The target is a J domain-containing protein from Pentapetalae, a large group of flowering plants, and the sequence used here may be just one domain of it. The binding site is mostly helical, with a little loop at its edge. The binder is a 118-residue nanobody, numbered sequentially along its chain rather than by an antibody scheme.

Target sequence: MLELDKNYEIQDENLERKYKDWQKKLHPDLVHSKSQREREYAAEQSARVIEAYRTLTNPLSRAIYILKLEGIDVNEEETVSDPELLTEIMEIREAVEDAADSKALNEILSPVQEKLIQWSMSFANTFRNQKFDEALNCIRRMTYYDRVNKEIMKKL

Starting nanobody: QVQLVEYGGGSVQAGGYLRLSCVASGSISSIKAFGWYRQAPGKERELVASIGRGGSTGYADSVKGRFTISRDNAKNTVYLQMNSLKPEDTAVYYCAAATSRFLTADYWGQGTQVTVSS

Folding the sequences together gives this model.
Amino acid sequence: MLELDKNYEIQDENLERKYKDWQKKLHPDLVHSKSQREREYAAEQSARVIEAYRTLTNPLSRAIYILKLEGIDVNEEETVSDPELLTEIMEIREAVEDAADSKALNEILSPVQEKLIQWSMSFANTFRNQKFDEALNCIRRMTYYDRVNKEIMKKL
Amino acid sequence: QVQLVEYGGGSVQAGGYLRLSCVASGSISSIKAFGWYRQAPGKERELVASIGRGGSTGYADSVKGRFTISRDNAKNTVYLQMNSLKPEDTAVYYCAAATSRFLTADYWGQGTQVTVSS
Repeated sequence: MLELDKNYEIQDENLERKYKDWQKKLHPDLVHSKSQREREYAAEQSARVIEAYRTLTNPLSRAIYILKLEGIDVNEEETVSDPELLTEIMEIREAVEDAADSKALNEILSPVQEKLIQWSMSFANTFRNQKFDEALNCIRRMTYYDRVNKEIMKKL
Repeated sequence: QVQLVEYGGGSVQAGGYLRLSCVASGSISSIKAFGWYRQAPGKERELVASIGRGGSTGYADSVKGRFTISRDNAKNTVYLQMNSLKPEDTAVYYCAAATSRFLTADYWGQGTQVTVSS
């Protein structure tokens, strides 16, 4: 549906354009005069396009997808032997729990997103250099930051 | 648009040091992170250090403990302090910026040559 190569470094404009083109064809407002079968098909295809777009625009989901194309399955439940990382994550979660308002939450969110950026850059580099063990290590660290990012976004 | 210009490359003997700088201009507020990359002859470009807007840093294992990335927000400048240089550090060093929501580098400088002789 979205035709993308194995390149982790995808141009925003190309992906956004493809997504918008599909949404125009499948948007329920544009098909409401069609038969029930056609509306159901359009809604199903729109949901598939939305899911593909979310996967490709999330750094962790895209990294996992790209490794899968190389035949490497990622175990997202695998833990990291890094006490400093685990302590950092625990402290972030405590701060999120204690946060009183959206300003406090955004102050916690910014460093988390910076770490996601840094590990995403490391993944792109290690994947390009075919260092797949190191790329997997990047994904495991991104998993922790991605989970906390989602926890913060839910409270906003 | 973001423009990046590197300074500070040159030749040094093994064990020496160099400090690179990268001056950013243009749409600086859109930059989420900076990276220093290097490319040796016949090799792929590799990320050696990164720094986020809030100052978080990351390093490749090959330079950890020897290289330090830092930034001066007032000058819109990112630095790479390279200590205990080895002949293996010989490369063209590139500054890069990540502005995309895909969180990968999308702006690049022209590069500066670093040569470390034994």

The site centers on the target's helical stretch from S110 to N129, joined by P59, R62 and A63 and the loop residues Y8 and E9. All structures and binding effects here come from computation, not experiment. Each round was compared with the template, meaning the best design up to that point.

## Round 1: G55H

G55H, in CDR2, left computed binding about where it was. Glycine only grazed the target's E114, and histidine did no more, so the added ring apparently found nothing to hold. The starting design remained the template.

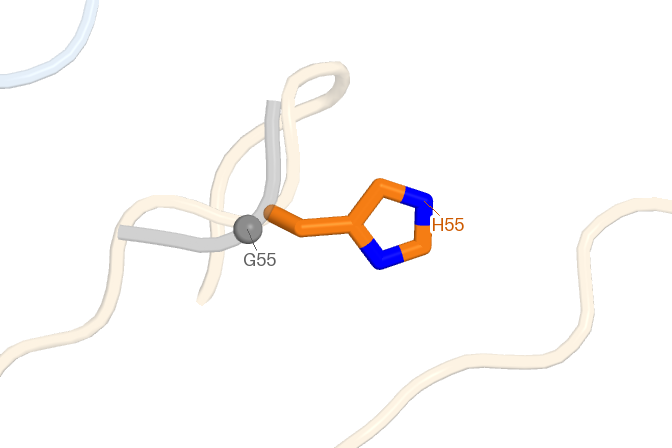
G55H, with no target residue near enough to draw; close-ups show the old side chain in gray, the new one in orange and target residues in blue. These views use one predicted model apiece and draw its polar contacts as dashes; the text follows the consensus of the predictions, so the two can differ.

## Round 2: A33V

With A33V in CDR1, computed binding went up sharply. Alanine had just brushed the target's I117 and M121, whereas valine nestled against both, and against E114 and Q118 too. Its two extra methyl groups probably filled a gap over this partly greasy helix face. Hydrogen bonds elsewhere were reshuffled, with the binder's S50 and S56 gaining links to the target's Q118 and K115. This variant became the template.

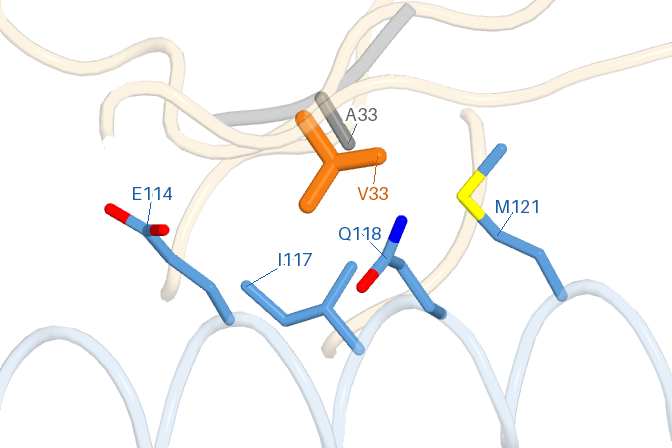
A33V beside the target's E114, I117, Q118 and M121.

## Round 3: V33K

V33K came out far behind in the prediction. Valine's snug fit gave way to a complex that could not be placed with confidence. Lysine is long and charged, and likely suited the space over the target's I117 and M121 poorly, even with E114 nearby. V33 stayed.

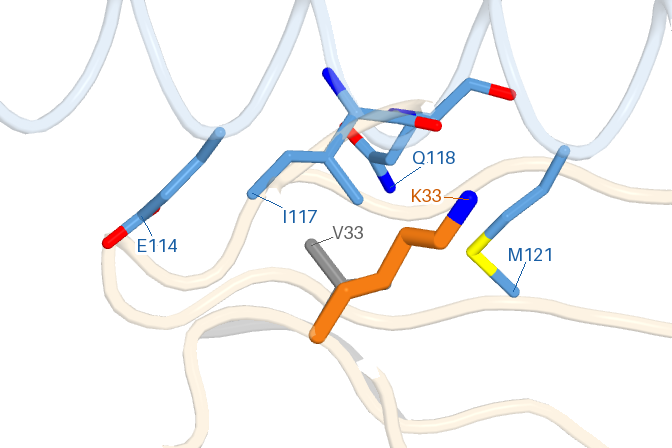
V33K laid onto the earlier pose, near the target's E114, I117, Q118 and M121.

## Round 4: L103F

The CDR3 mutation L103F came out ahead in the prediction. Leucine had rested on the target's P59, L116 and I117. Phenylalanine kept P59 and reached Y8, R62, A63, S120, F123 and A124, with a backbone hydrogen bond to S120. The broad ring seems to have settled into a largely nonpolar pocket that leucine had not used. F103 joined the template.

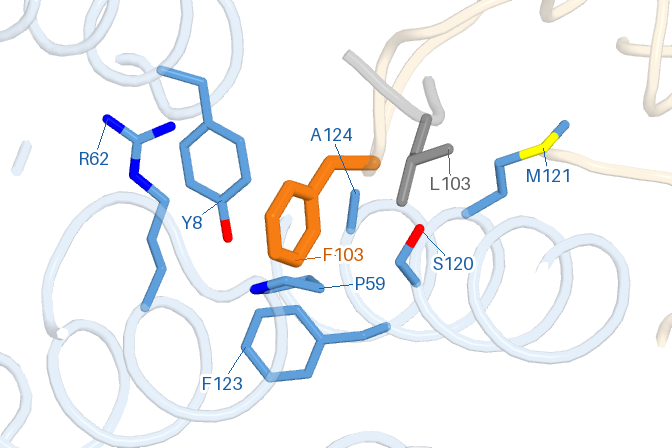
L103F, with the old binder laid onto the new pose, among target residues including Y8, P59, R62 and F123.

## Round 5: T104D

Computed binding hardly moved with T104D in CDR3. Threonine had only skimmed the target's M121. Aspartate met Y8 and E9 and formed a salt bridge with R128, but sitting near the equally negative E9 may have canceled that gain. It was not kept.

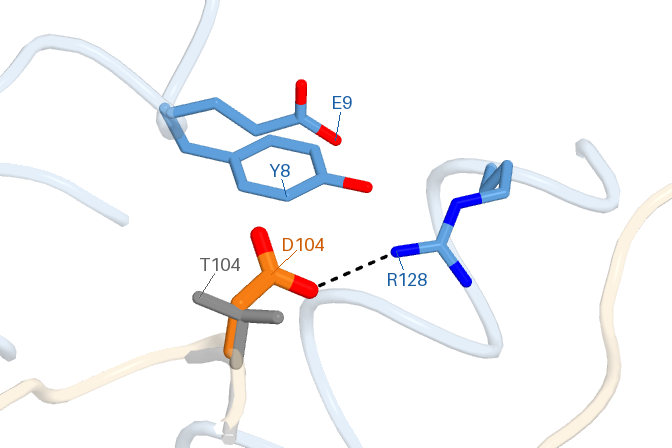
T104D with the target's Y8, E9 and R128.

## Round 6: G52D, G54L, A98L and F102L

Together, G52D and G54L in CDR2 and A98L and F102L in CDR3 sent computed binding far down. No reliable pose emerged. In the template, the binder's G52, G54 and A98 lay close to the target's E114, Q118 or I117, while F102 covered P59, L116, I117 and S120. Crowding, or an acid beside E114, could explain the drop, but no single mutation can be blamed. All were discarded.

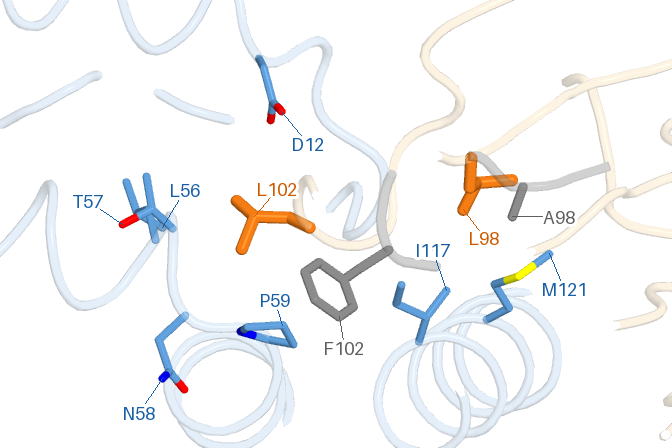
F102L and A98L near target residues including P59, I117 and M121.

## Round 7: R101G

R101G, in CDR3, finished level with the template in the prediction. Arginine and glycine each made only glancing contact with the target's I117, suggesting that the long charged side chain was doing little in this pose. The template was unchanged.

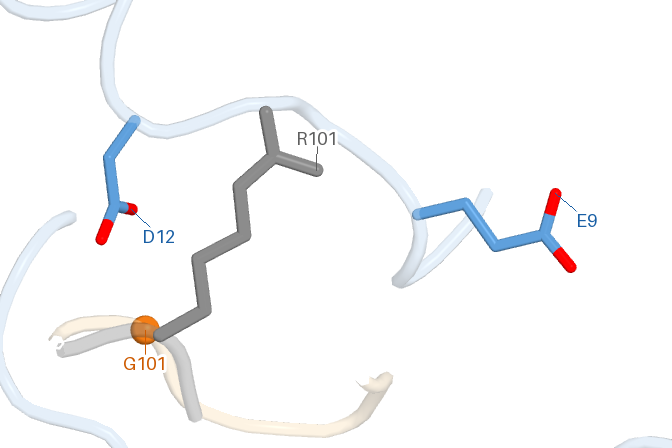
R101G with the target's E9 and D12.

## Round 8: F102Y

F102Y made no real difference to computed binding. The pose shifted, however: the ring left the target's P59, L116, I117 and S120 for I10, L15 and T57, with a backbone hydrogen bond to R62. The binder's F103 took over L116 and I117, so one set of contacts seems to have been traded for a comparable one. F102 stayed.

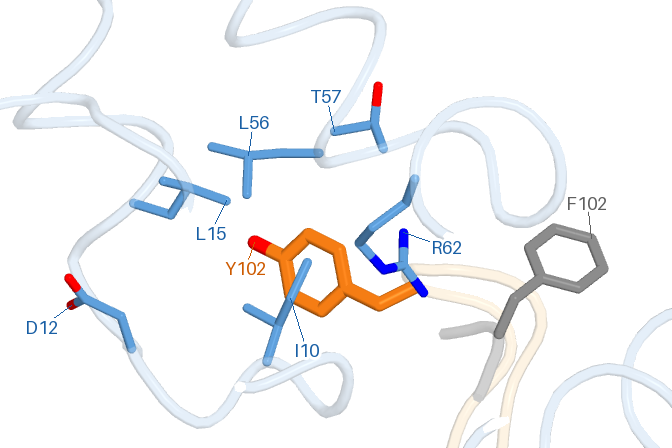
F102Y, with the old binder laid onto the new pose, near target residues including I10, L15, T57 and R62.

## Round 9: V33A

Computed binding fell steeply with the reversion V33A. Valine's contacts with the target's E114, I117, Q118 and M121 shrank to light touches on I117 and M121, and the pose moved. Evidently the binder's F103 could not make up for the missing bulk. V33 was retained.

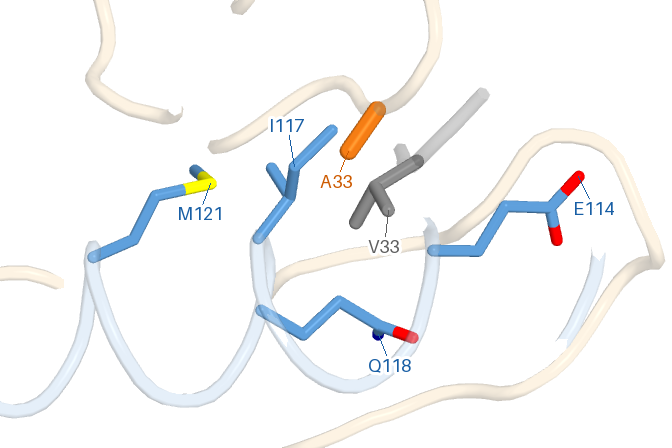
V33A beside the target's E114, I117, Q118 and M121.

## Round 10: V33G

V33G landed far behind the template in the prediction. With no side chain to lay against the target's I117 and M121, the model found no convincing pose. Glycine and alanine appear too small here, and lysine too long or too polar. The template kept its valine.

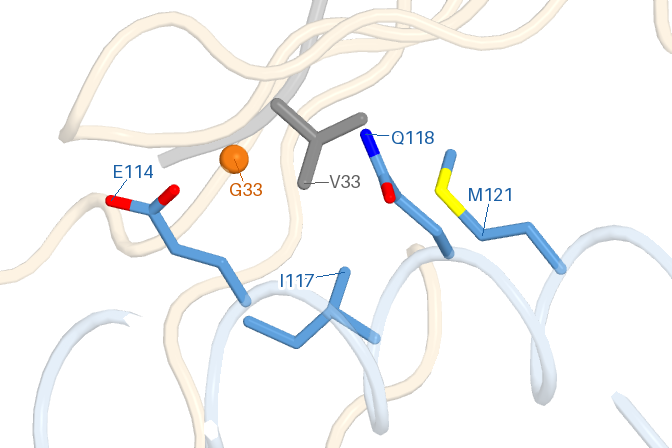
V33G with the target's E114, I117, Q118 and M121.

## Round 11: F103Y

For F103Y, the prediction was roughly a tie. The pose shifted, and tyrosine lay on the target's P59, L116 and I117 instead of entering the pocket by A63 and F123. Its hydroxyl may fit that pocket poorly. Leucine had made the same contacts and fared worse than phenylalanine, so contacts alone do not explain the tie. F103 stayed.

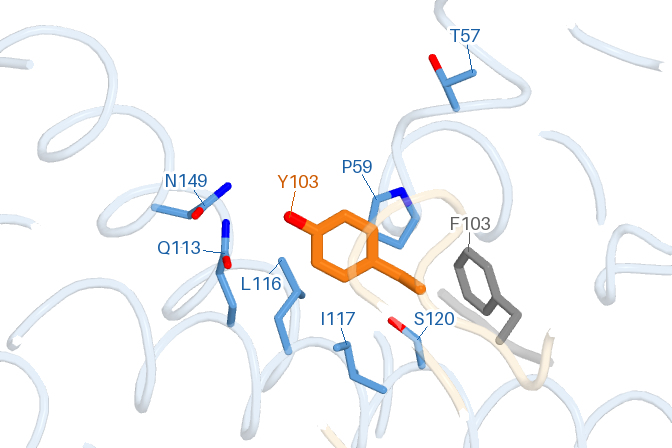
F103Y, with the old binder laid onto the new pose, near target residues including P59, L116 and I117.

## Round 12: S50F, G54L, S56N and T57V

The CDR2 set S50F, G54L, S56N and T57V brought computed binding down heavily. The binder's S50, G54 and S56 had hydrogen-bonded to the target's Q118, E114 and K115, and the variant had no dependable pose. Larger side chains may have disrupted this close polar network. G54L also featured in round 6, but was never tested alone. Nothing was carried forward.

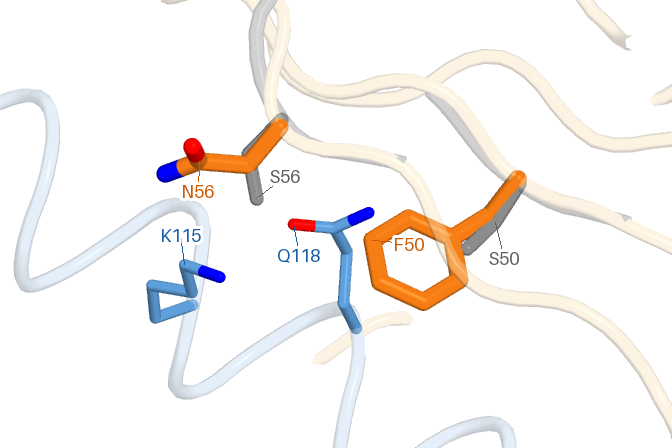
S50F and S56N laid onto the earlier pose, by the target's K115 and Q118.

## Round 13: G54T, S56T, A98V and R101G

Combining G54T, S56T, A98V and R101G put the design ahead in the prediction. The binder's T54 kept glycine's backbone hydrogen bond to the target's E114 and added a second bond and close packing. T56 gave up serine's bond to K115 but leaned on P111 and K115 and bonded to E114 and Q118. V98 reached M121, where alanine had merely brushed I117, and G101 remained peripheral.

Threonine offers both a hydroxyl and a methyl, which plausibly suits this mixed surface. The credit cannot be divided, although R101G alone had been neutral. All four mutations entered the template.

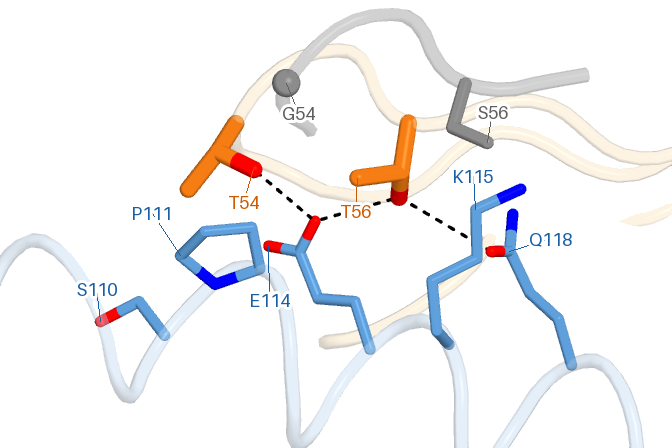
S56T and G54T against the target's S110, P111, E114, K115 and Q118.

## Round 14: K32I, R53F, T54V and T57E

Computed binding went down with K32I in CDR1 plus R53F, T54V and T57E in CDR2. The binder's positions 32, 53 and 57 kept their contacts. V54 gained the target's S110 and P111 but lacked threonine's hydroxyl for bonding to E114, and the binder's framework residue L47 lost hold of the target's N125. Either loss may have mattered, as might the added negative charge. The template stood.

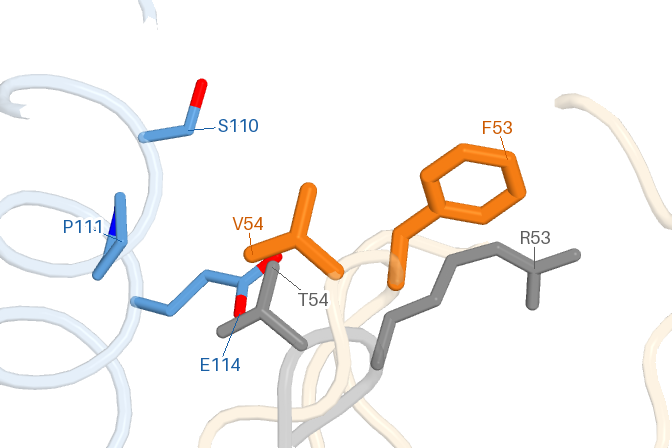
T54V and R53F near the target's S110, P111 and E114.

## Round 15: F103M

F103M held about even in the prediction. Methionine occupied much the same pocket as phenylalanine, keeping the target's R62, A63, S120, F123 and A124 while exchanging Y8 and P59 for I66. A flexible nonpolar chain can apparently stand in for the ring. F103 remained.

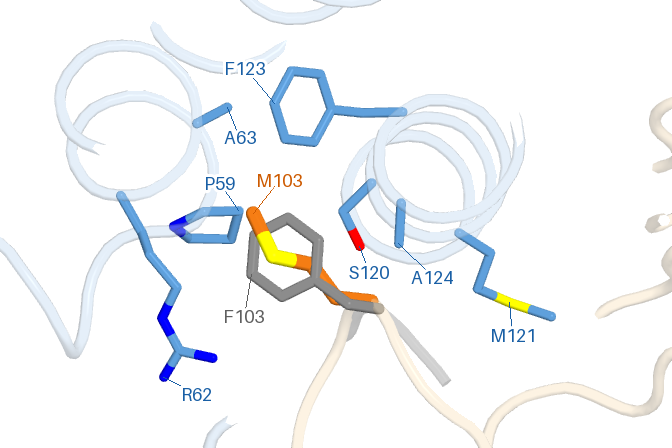
F103M among target residues including R62, A63, F123 and A124.

## Round 16: S50G, G52F, G101H and F103I

With S50G and G52F in CDR2 and G101H and F103I in CDR3, the variant came out well behind in the prediction, by a large margin. Its pose was too uncertain to read. The set removed the hydroxyl facing the target's Q118, added bulk near E114 and replaced the pocket-filling ring, and any of these could have contributed. None was adopted.

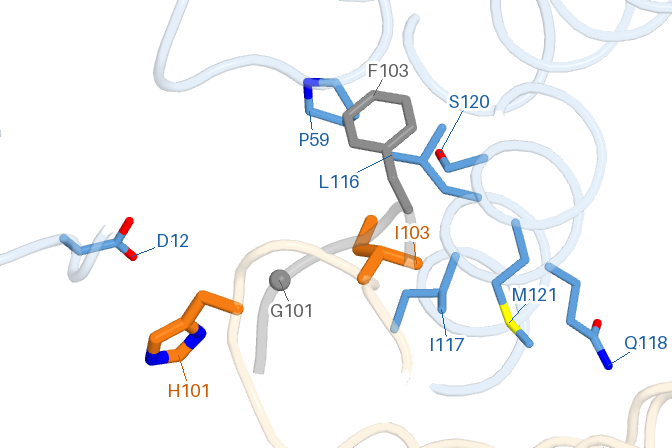
F103I and G101H laid onto the earlier pose, near target residues including P59, L116, I117 and S120.

## What this target wants

The best design came from round 13 and carried A33V, G54T, S56T, A98V, R101G and L103F. It finished far ahead of the start in computed binding, with a confidently predicted interface.

Final nanobody: QVQLVEYGGGSVQAGGYLRLSCVASGSISSIKVFGWYRQAPGKERELVASIGRTGTTGYADSVKGRFTISRDNAKNTVYLQMNSLKPEDTAVYYCAAVTSGFFTADYWGQGTQVTVSS

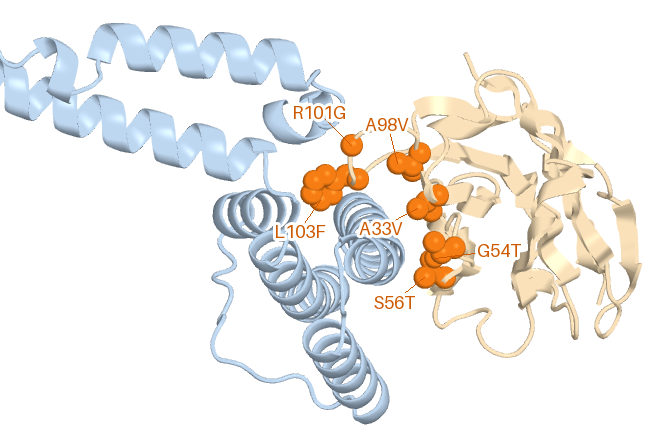
The final complex, with the target in pale blue, the binder in pale orange and side chains that differ from the start as orange spheres.

The predictions favor a compact hydrophobic side chain at binder position 33, over the target's I117 and M121. Valine clearly beat glycine, alanine and lysine there. The binder's Y37, L47 and V98 also covered M121.

In CDR3, they favor a large, mostly nonpolar residue at 103. Phenylalanine and methionine filled the target's pocket around A63, F123 and A124, tyrosine did as well in another pose, and leucine trailed. Either phenylalanine or tyrosine served at 102, while the single changes at 55, 101 and 104 mattered little.

In CDR2, the predictions lean toward small hydroxyl-bearing residues at 50, 54 and 56, facing the target's E114, K115 and Q118. Bulky replacements at 50, 52 and 54 look best avoided, though that evidence comes only from combined mutations.